# A minibinder against a Bowmanella DUF6795 domain-containing protein

Target sequence: MGLFSKSMFTEVEGVVLLNGEPVEGAEVISSYDWSAKDEKKSKTVTTDKNGRFFFEEWKSQSILSLVFPMQPVISQKIIIRFKGEEYTAWRNIKNTYGTGDEVGKAPIRIECDLESEFKEQIEGGYYGICKIAD

Starting binder: KIIIITLIVPTKKGRVYPFTFYNYVKPDFDDEDLKILLNSAIRLGRKLAKKEDGDDSDNLKEYLKFPVEHKITIIN

Backbone model:
């Protein structure tokens, strides 16, 4: 990563399921909000026939991290919309600038069964319905 | 506003490491956001403490069982 390039949200590969079966056509919205820069971005994709979705890494260019020694507070969300219902797939705060820092690897691979309970996902340290997948 | 999180992080070698993190947040940052931030700070503290002990492994799982003391100070 270059001196000015910071990771706002590591690359995500995911799958949406309903009771273990792939969900085609669900909307998946990824977003970040970097508090210190008041910088927000959002992107929506749709799951394919195998229920899969993909988000490229969000990067931001800034010298702020060089002159502002506070930890970053980068709010990260992934929301799934299907048949009029909304599900929180991922809710996290990225407190560092490194690629893969959220869960210790890149890409972030998650499995999101819409029947799953919203909770803290202990292995990854984020909140949502999605579990870390290999 | 600024949220200061002070941690006391134990390691498997029996050492403890203090950390202080300064977090600039928006005025509408609520209690749920604070819970999420605290969780992220604790994970970071464990990674740093593990590194200070010379443990370069990727395995943070063994450190999850050690309780981390924290203090939150809010400057409006």

Every structure and outcome here is a computed prediction, and no binding has been measured.

## The strands and the first helix

The first mutant combines Ile2Phe, Tyr24Arg and Lys35Leu. In the binder's first strand, Ile2 rests on target Met70; in the second, Tyr24 touches target Ala36 and makes a backbone hydrogen bond to target Ser35. Helical Lys35 lies against target Tyr127. The modelled interface deteriorates sharply. No reliable pose emerges, leaving the cause unclear.

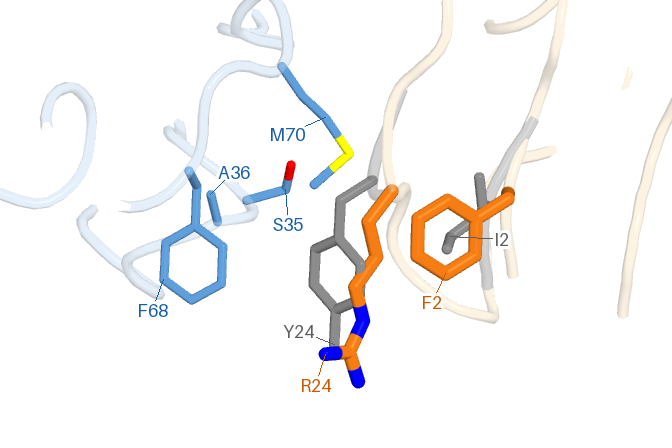
Tyr24Arg and Ile2Phe near target Ser35, Ala36 and Met70, with old side chains gray, new ones orange and target residues blue. Here and below, any dashes link polar atoms that lie close in one sampled model; some don't hold up in repeat predictions, and the text doesn't count them.

Asp33Ser and Ala41Lys alter the helix, where Asp33 forms a salt bridge with target Arg91 and Ala41 grazes target Asn95. Again the modelled interface deteriorates badly. Ser33 only hydrogen-bonds to the arginine, while Lys41 bonds to target Gln71 and Asn95. The second strand loses hydrogen bonds, including Tyr22's backbone pairing with Gln71, so the lysine may be crowding it.

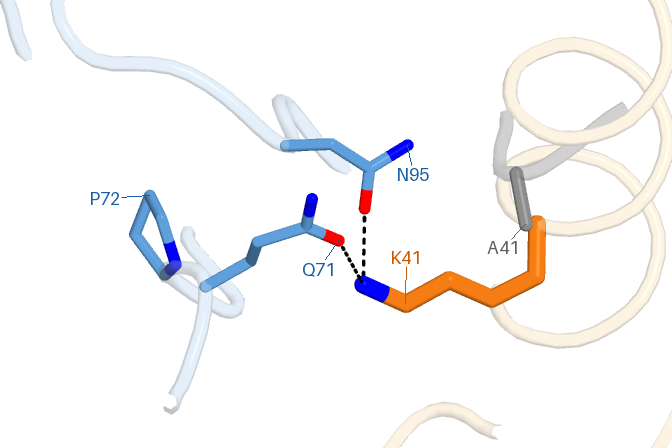
Ala41Lys beside target Gln71, Pro72 and Asn95.

Further along the helix come Asn39Arg, Ser40Lys and Arg43Ser. The original residues hydrogen-bond to the target: Asn39 to Glu120 and the Gly125 backbone, Ser40 to the Ile93 backbone, Arg43 to the Gly124 backbone. The modelled interface deteriorates. Arg39 forms a salt bridge with target Glu120 and Lys40 reaches target Asn92, Gly124 and Gly125, but Ser43 makes no lasting contact. The gains apparently cannot offset the losses at positions 40 and 43.

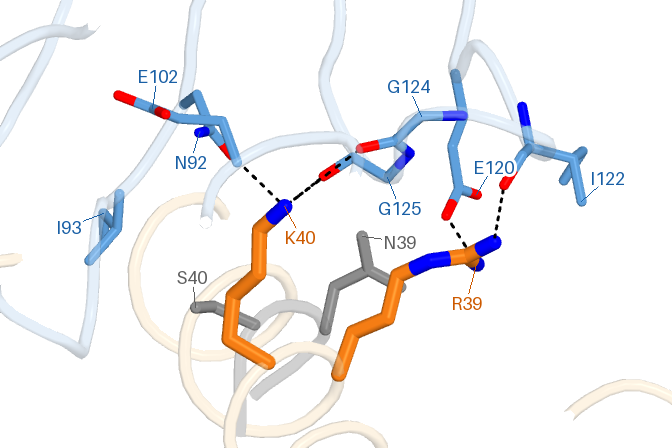
Ser40Lys and Asn39Arg near target Asn92, Ile93, Glu120 and Gly125.

Phe21Leu, Tyr22Phe and Leu37Phe change side chains resting on target Gln71, Met70 and Ile93, respectively. The modelled interface deteriorates severely. These substitutions are chemically mild, and with no dependable pose, their combined effect goes unexplained.

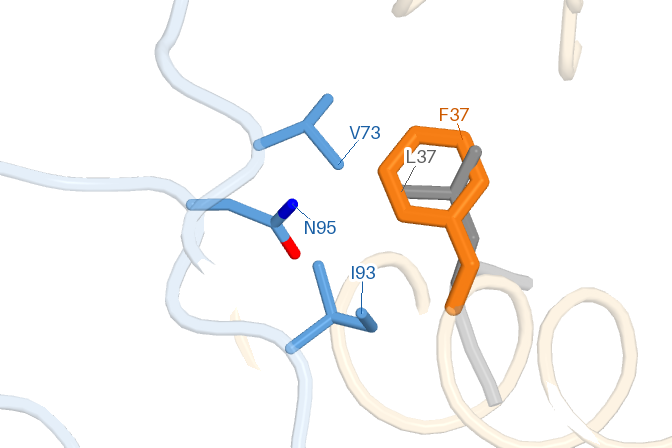
Leu37Phe near target Val73, Ile93 and Asn95.

The next mutant carries Asn23His, Lys35Pro, Asn39Ser and Asp56Lys. Strand residue Asn23 touches target Val73 and hydrogen-bonds to target Asn95, Lys35 and Asn39 sit by target Tyr127 and Glu120, and loop residue Asp56 has no steady partner. The modelled interface improves, making this the current lead. His23 lies across target Gln71 and Val73, Pro35 brushes Tyr127, Ser39 keeps the Glu120 bond, and Lys56 stays free. Binder Ser40 gains bonds to target Asn92 and Asn95, so the helix may seat more closely, though no single mutation can take the credit.

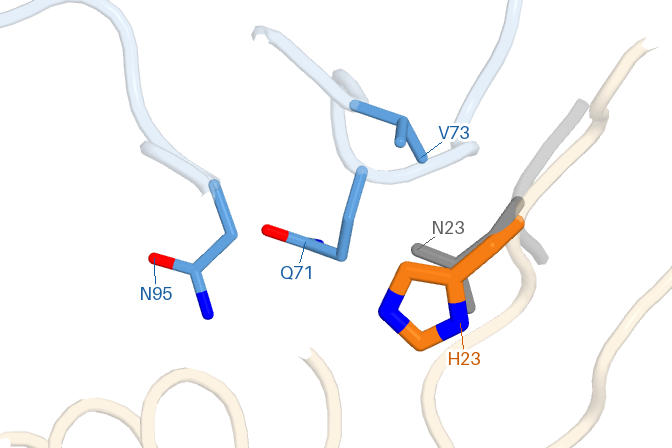
Asn23His beside target Gln71, Val73 and Asn95.

## Around target Arg91 and Ile93

Phe29Tyr, Ile36Phe, Ala41Asn and Lys61Ala follow. Loop residue Phe29 touches target Ile93, while helical Ile36 nestles among target Arg91, Asn92, Ile93 and Tyr127. Ala41 grazes target Asn95, and loop residue Lys61 pairs with target Glu123. The modelled interface deteriorates markedly. Tyr29 shifts to target Val73 and Asn41 bonds to Asn95, but Ala61 loses the salt bridge and Phe36 retains only Arg91 and Tyr127. Binder Ser40 loses its new bonds, suggesting that the ring at 36 fits poorly.

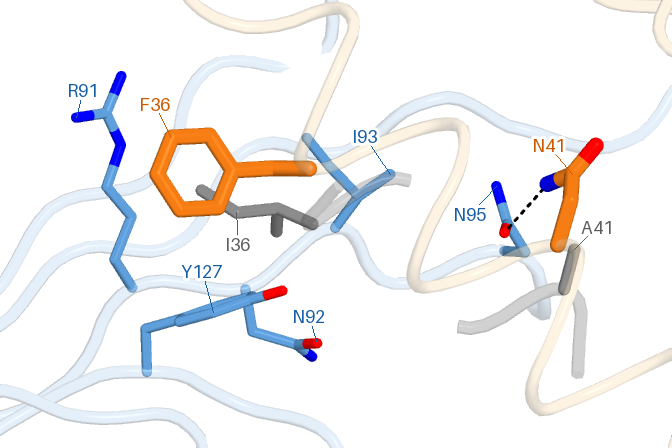
Ile36Phe and Ala41Asn near target Arg91, Ile93, Asn95 and Tyr127.

Another mutant combines His23Gln, Lys26Gln, Phe29Ile and Asp33Lys. His23 covers target Gln71 and Val73, Phe29 touches target Ile93, and loop residue Lys26 and helical Asp33 form salt bridges with target Asp38 and Arg91. There is a steep deterioration in the modelled interface. No pose can be trusted, but removing both charge pairs and putting lysine opposite arginine is a plausible cause.

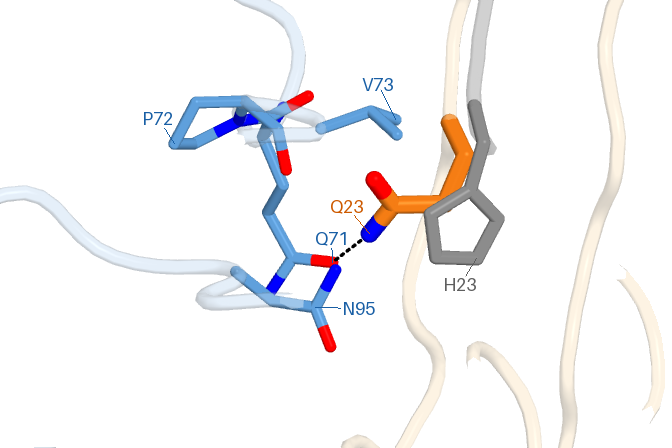
His23Gln beside target Gln71, Val73 and Asn95.

Val25Ala, Asp33Asn and Ile36Val change a strand contact with target Val73, the salt bridge to target Arg91 and the side chain against target Ile93. The modelled interface deteriorates substantially. Ala25 leaves Val73, Asn33 makes only a hydrogen bond to Arg91, and Val36 keeps isoleucine's neighbours. Thinner packing and the lost charge could both contribute.

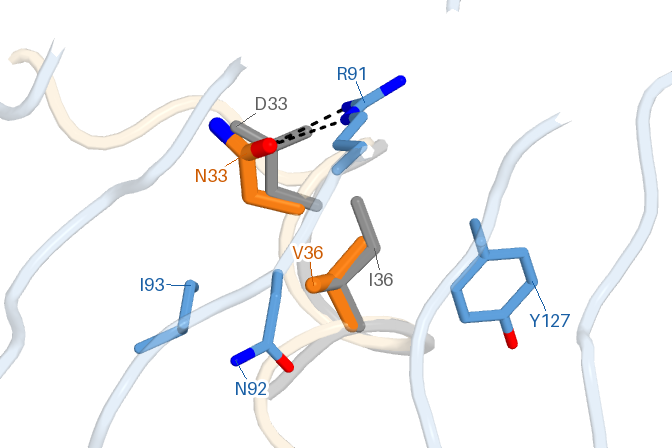
Ile36Val and Asp33Asn near target Arg91, Ile93 and Tyr127.

Val16Lys changes a strand residue with no steady target contact, and its companion Ser39Lys replaces the serine bonded to target Glu120. The modelled interface improves, and this becomes the current lead. Lys16 stays clear of the target. Lys39 bonds to target Asn92 and the Gly125 backbone instead of pairing with Glu120, while binder Arg43 gains a bond to the target's Glu123 backbone. A better grip on this loop is the likelier explanation, although Lys16 could act indirectly.

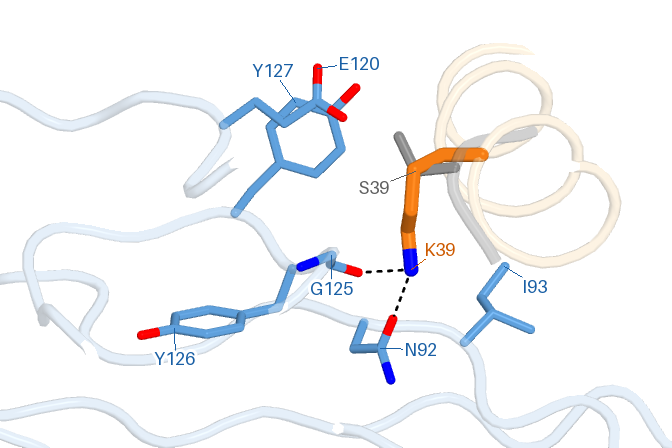
Ser39Lys near target Asn92, Glu120 and Gly125.

In the Tyr22Ile and Ile36Ser mutant, the affected residues are the tyrosine that touches target Met70 and pairs backbones with target Gln71, and the isoleucine between target Arg91, Asn92, Ile93 and Tyr127. The modelled interface deteriorates heavily. Ile22 preserves both strand contacts, whereas Ser36 touches only Ile93. Serine is probably too small and polar for this spot.

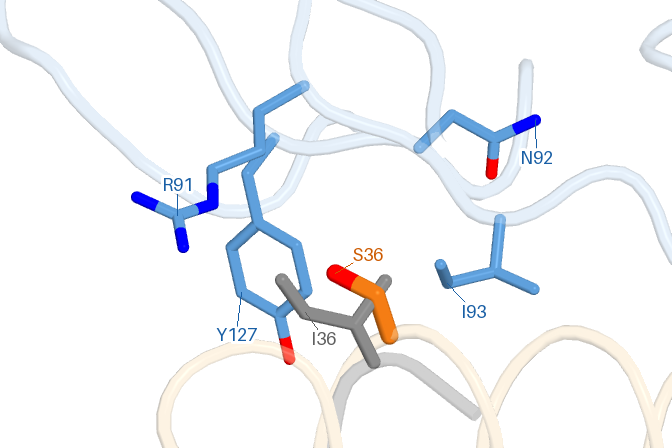
Ile36Ser among target Arg91, Asn92, Ile93 and Tyr127.

## The helix and the target's loops

Ile2Phe and Phe29Tyr return, joined by Ser40Lys. In the current lead, Ile2 has no steady partner, Phe29 skims target Val73 and Ile93, and Ser40 hydrogen-bonds to target Asn95 and the Ile93 backbone. The result is a large deterioration of the modelled interface. Phe2 reaches target Met70 and Tyr29 meets Val73, but Lys40 trades serine's bonds for target Asn92 and Gly124. Binder Ile36, Arg43 and Leu44 all lose contacts, as though the long lysine displaces the helix.

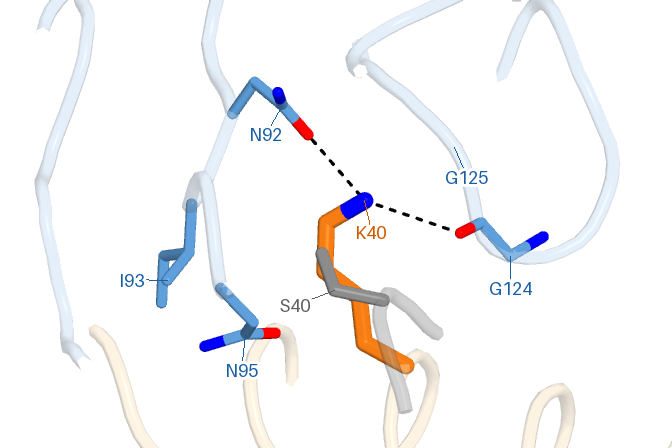
Ser40Lys near target Asn92, Ile93, Asn95 and Gly124.

His23Phe, Lys39Gln and Leu44Arg come next. His23 rests on target Gln71 and Val73, Lys39 bonds to target Asn92 and Gly125, and helical Leu44 touches target Gln71 and Thr96. The modelled interface deteriorates considerably. Phe23 adds contact with target Asn95, but Gln39 merely brushes target Glu120 and Tyr127, and Arg44 keeps only Thr96. The helix's lost contacts probably outweigh the extra strand packing.

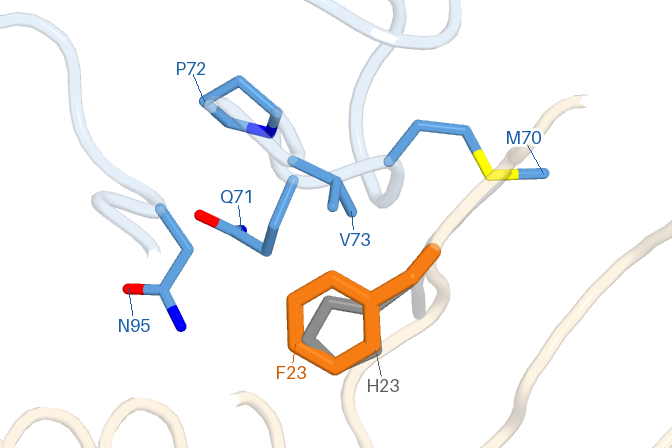
His23Phe near target Gln71, Val73 and Asn95.

Phe21Asn, Lys39Arg and Leu44Pro replace the ring on target Gln71, the lysine at target Asn92 and Gly125, and the leucine on target Thr96. The modelled interface deteriorates drastically. The complex has no credible pose; proline, which lacks the amide hydrogen needed within a helix, is one suspect.

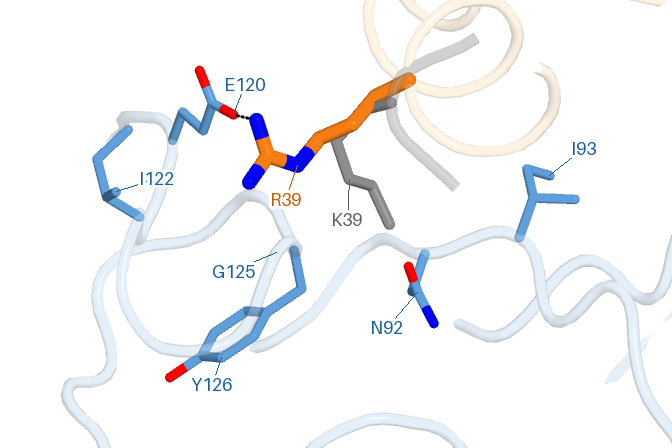
Lys39Arg near target Asn92, Glu120 and Gly125.

Lys1Met alters the binder's N-terminus, which makes no steady contact. With it come Lys39Ser, removing the lysine at target Asn92 and Gly125, and Arg43Tyr, replacing an arginine that lies on target Gly124 and Gly125 and bonds to the Glu102 and Glu123 backbones. The modelled interface improves, and this mutant takes over as the current lead.

Met1 remains free. Tyr43 spreads over target Glu102, Val103 and Glu123 to Gly125, bonding to the Val103 and Gly104 backbones. Ser39 bonds to target Glu120 and Gly125, and binder Ser40 gains a backbone bond to Gly125. Glycines leave backbone exposed for a flat ring to cover, so tyrosine may bridge the two loops while the small serine lets the helix approach.

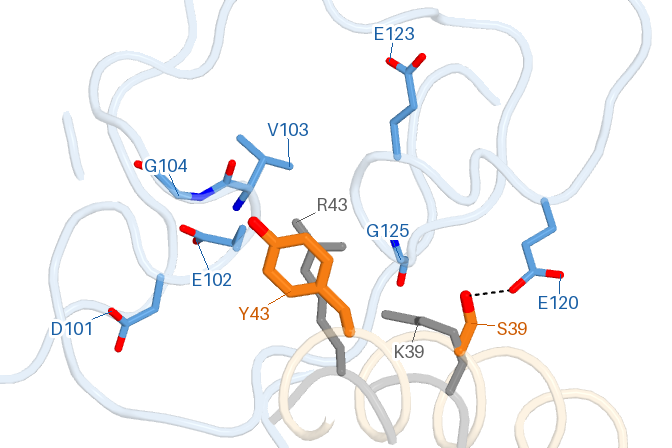
Arg43Tyr and Lys39Ser near target Glu102, Val103, Gly104, Glu120 and Gly125.

His23Met, Tyr43Arg and Leu44Arg change the histidine on target Gln71 and Val73, the tyrosine spanning both target loops, and the leucine now on target Asn95 and Thr96. The modelled interface deteriorates sharply. Met23 keeps its partners and Arg44 retains only Thr96. Arg43 still bonds to the target's backbone but packs only against Val103, and binder Ser39 loses target Gly125. This fits a role for the ring, though the other mutations may contribute.

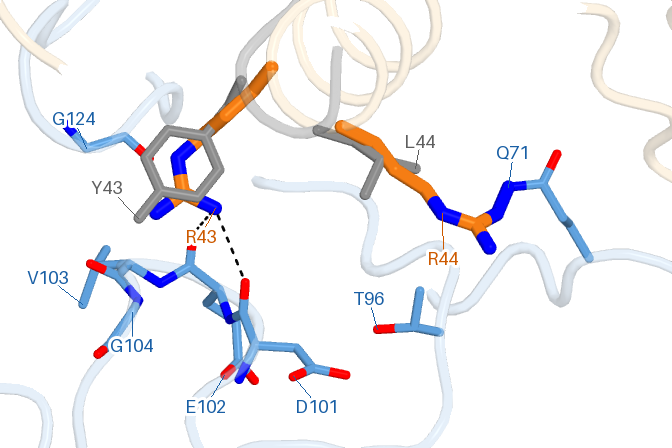
Tyr43Arg and Leu44Arg near target Thr96, Glu102, Val103 and Gly124.

His23Ile and Ser39His replace the ring on target Gln71 and Val73 and the serine bonded to target Glu120 and Gly125. Here the modelled interface deteriorates greatly. Ile23 loses Val73. His39 keeps Glu120 and adds bonds to the target's Gly124 and Tyr126 backbones, yet binder Ser40 loses its backbone bonds to target Asn95 and Gly125. The rigid ring may gain contacts at its neighbour's expense.

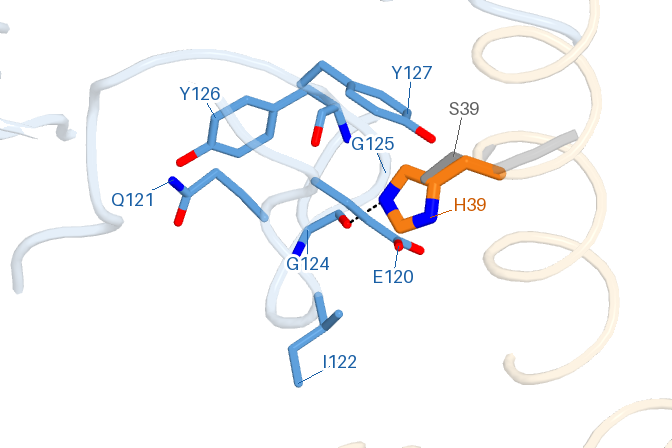
Ser39His near target Glu120, Gly124, Gly125 and Tyr126.

## What this target wants

The best design carries Lys1Met, Val16Lys, Asn23His, Lys35Pro, Asn39Ser, Arg43Tyr and Asp56Lys. Its modelled interface is confidently predicted and greatly improved over the start.

Final binder: MIIIITLIVPTKKGRKYPFTFYHYVKPDFDDEDLPILLSSAIYLGRKLAKKEDGDKSDNLKEYLKFPVEHKITIIN

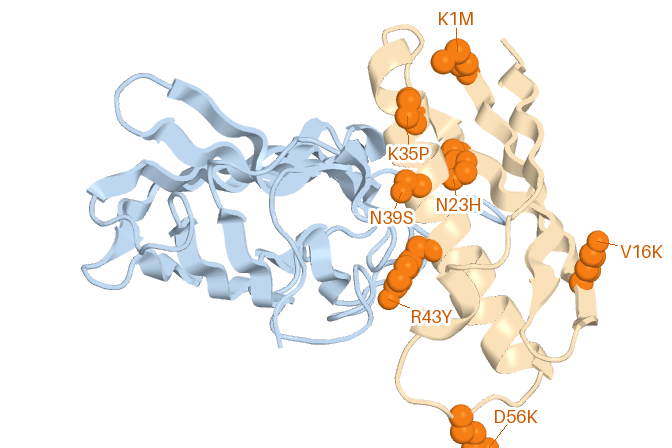
The final complex, with the target pale blue, the binder pale orange and side chains that differ from the start as orange spheres.

Since mutations always come in groups, preferences at individual positions are inferences. The predictions favor a binder strand laid along target Met70, Gln71 and Val73, with Tyr22 pairing backbones and Phe21, His23 and Val25 supplying packing. They also favor keeping binder Lys26 opposite target Asp38, and binder Asp33 opposite target Arg91.

On the helix, they favor aliphatic Ile36 and Leu37 against target Ile93, and Leu44 against target Asn95 and Thr96. Position 40 suits a small hydrogen-bonding serine, and position 43 a tyrosine spanning the target's Val103 and Gly124 loops. Position 39 accommodates lysine alongside Arg43, and serine alongside Tyr43.

The predictions argue against removing the charge at 33, resizing Ile36, replacing His23, putting lysine at 40, or putting arginine or proline at 44. Added contacts seem to help little when they dislodge the strand pairing or the backbone bonds around Ser40.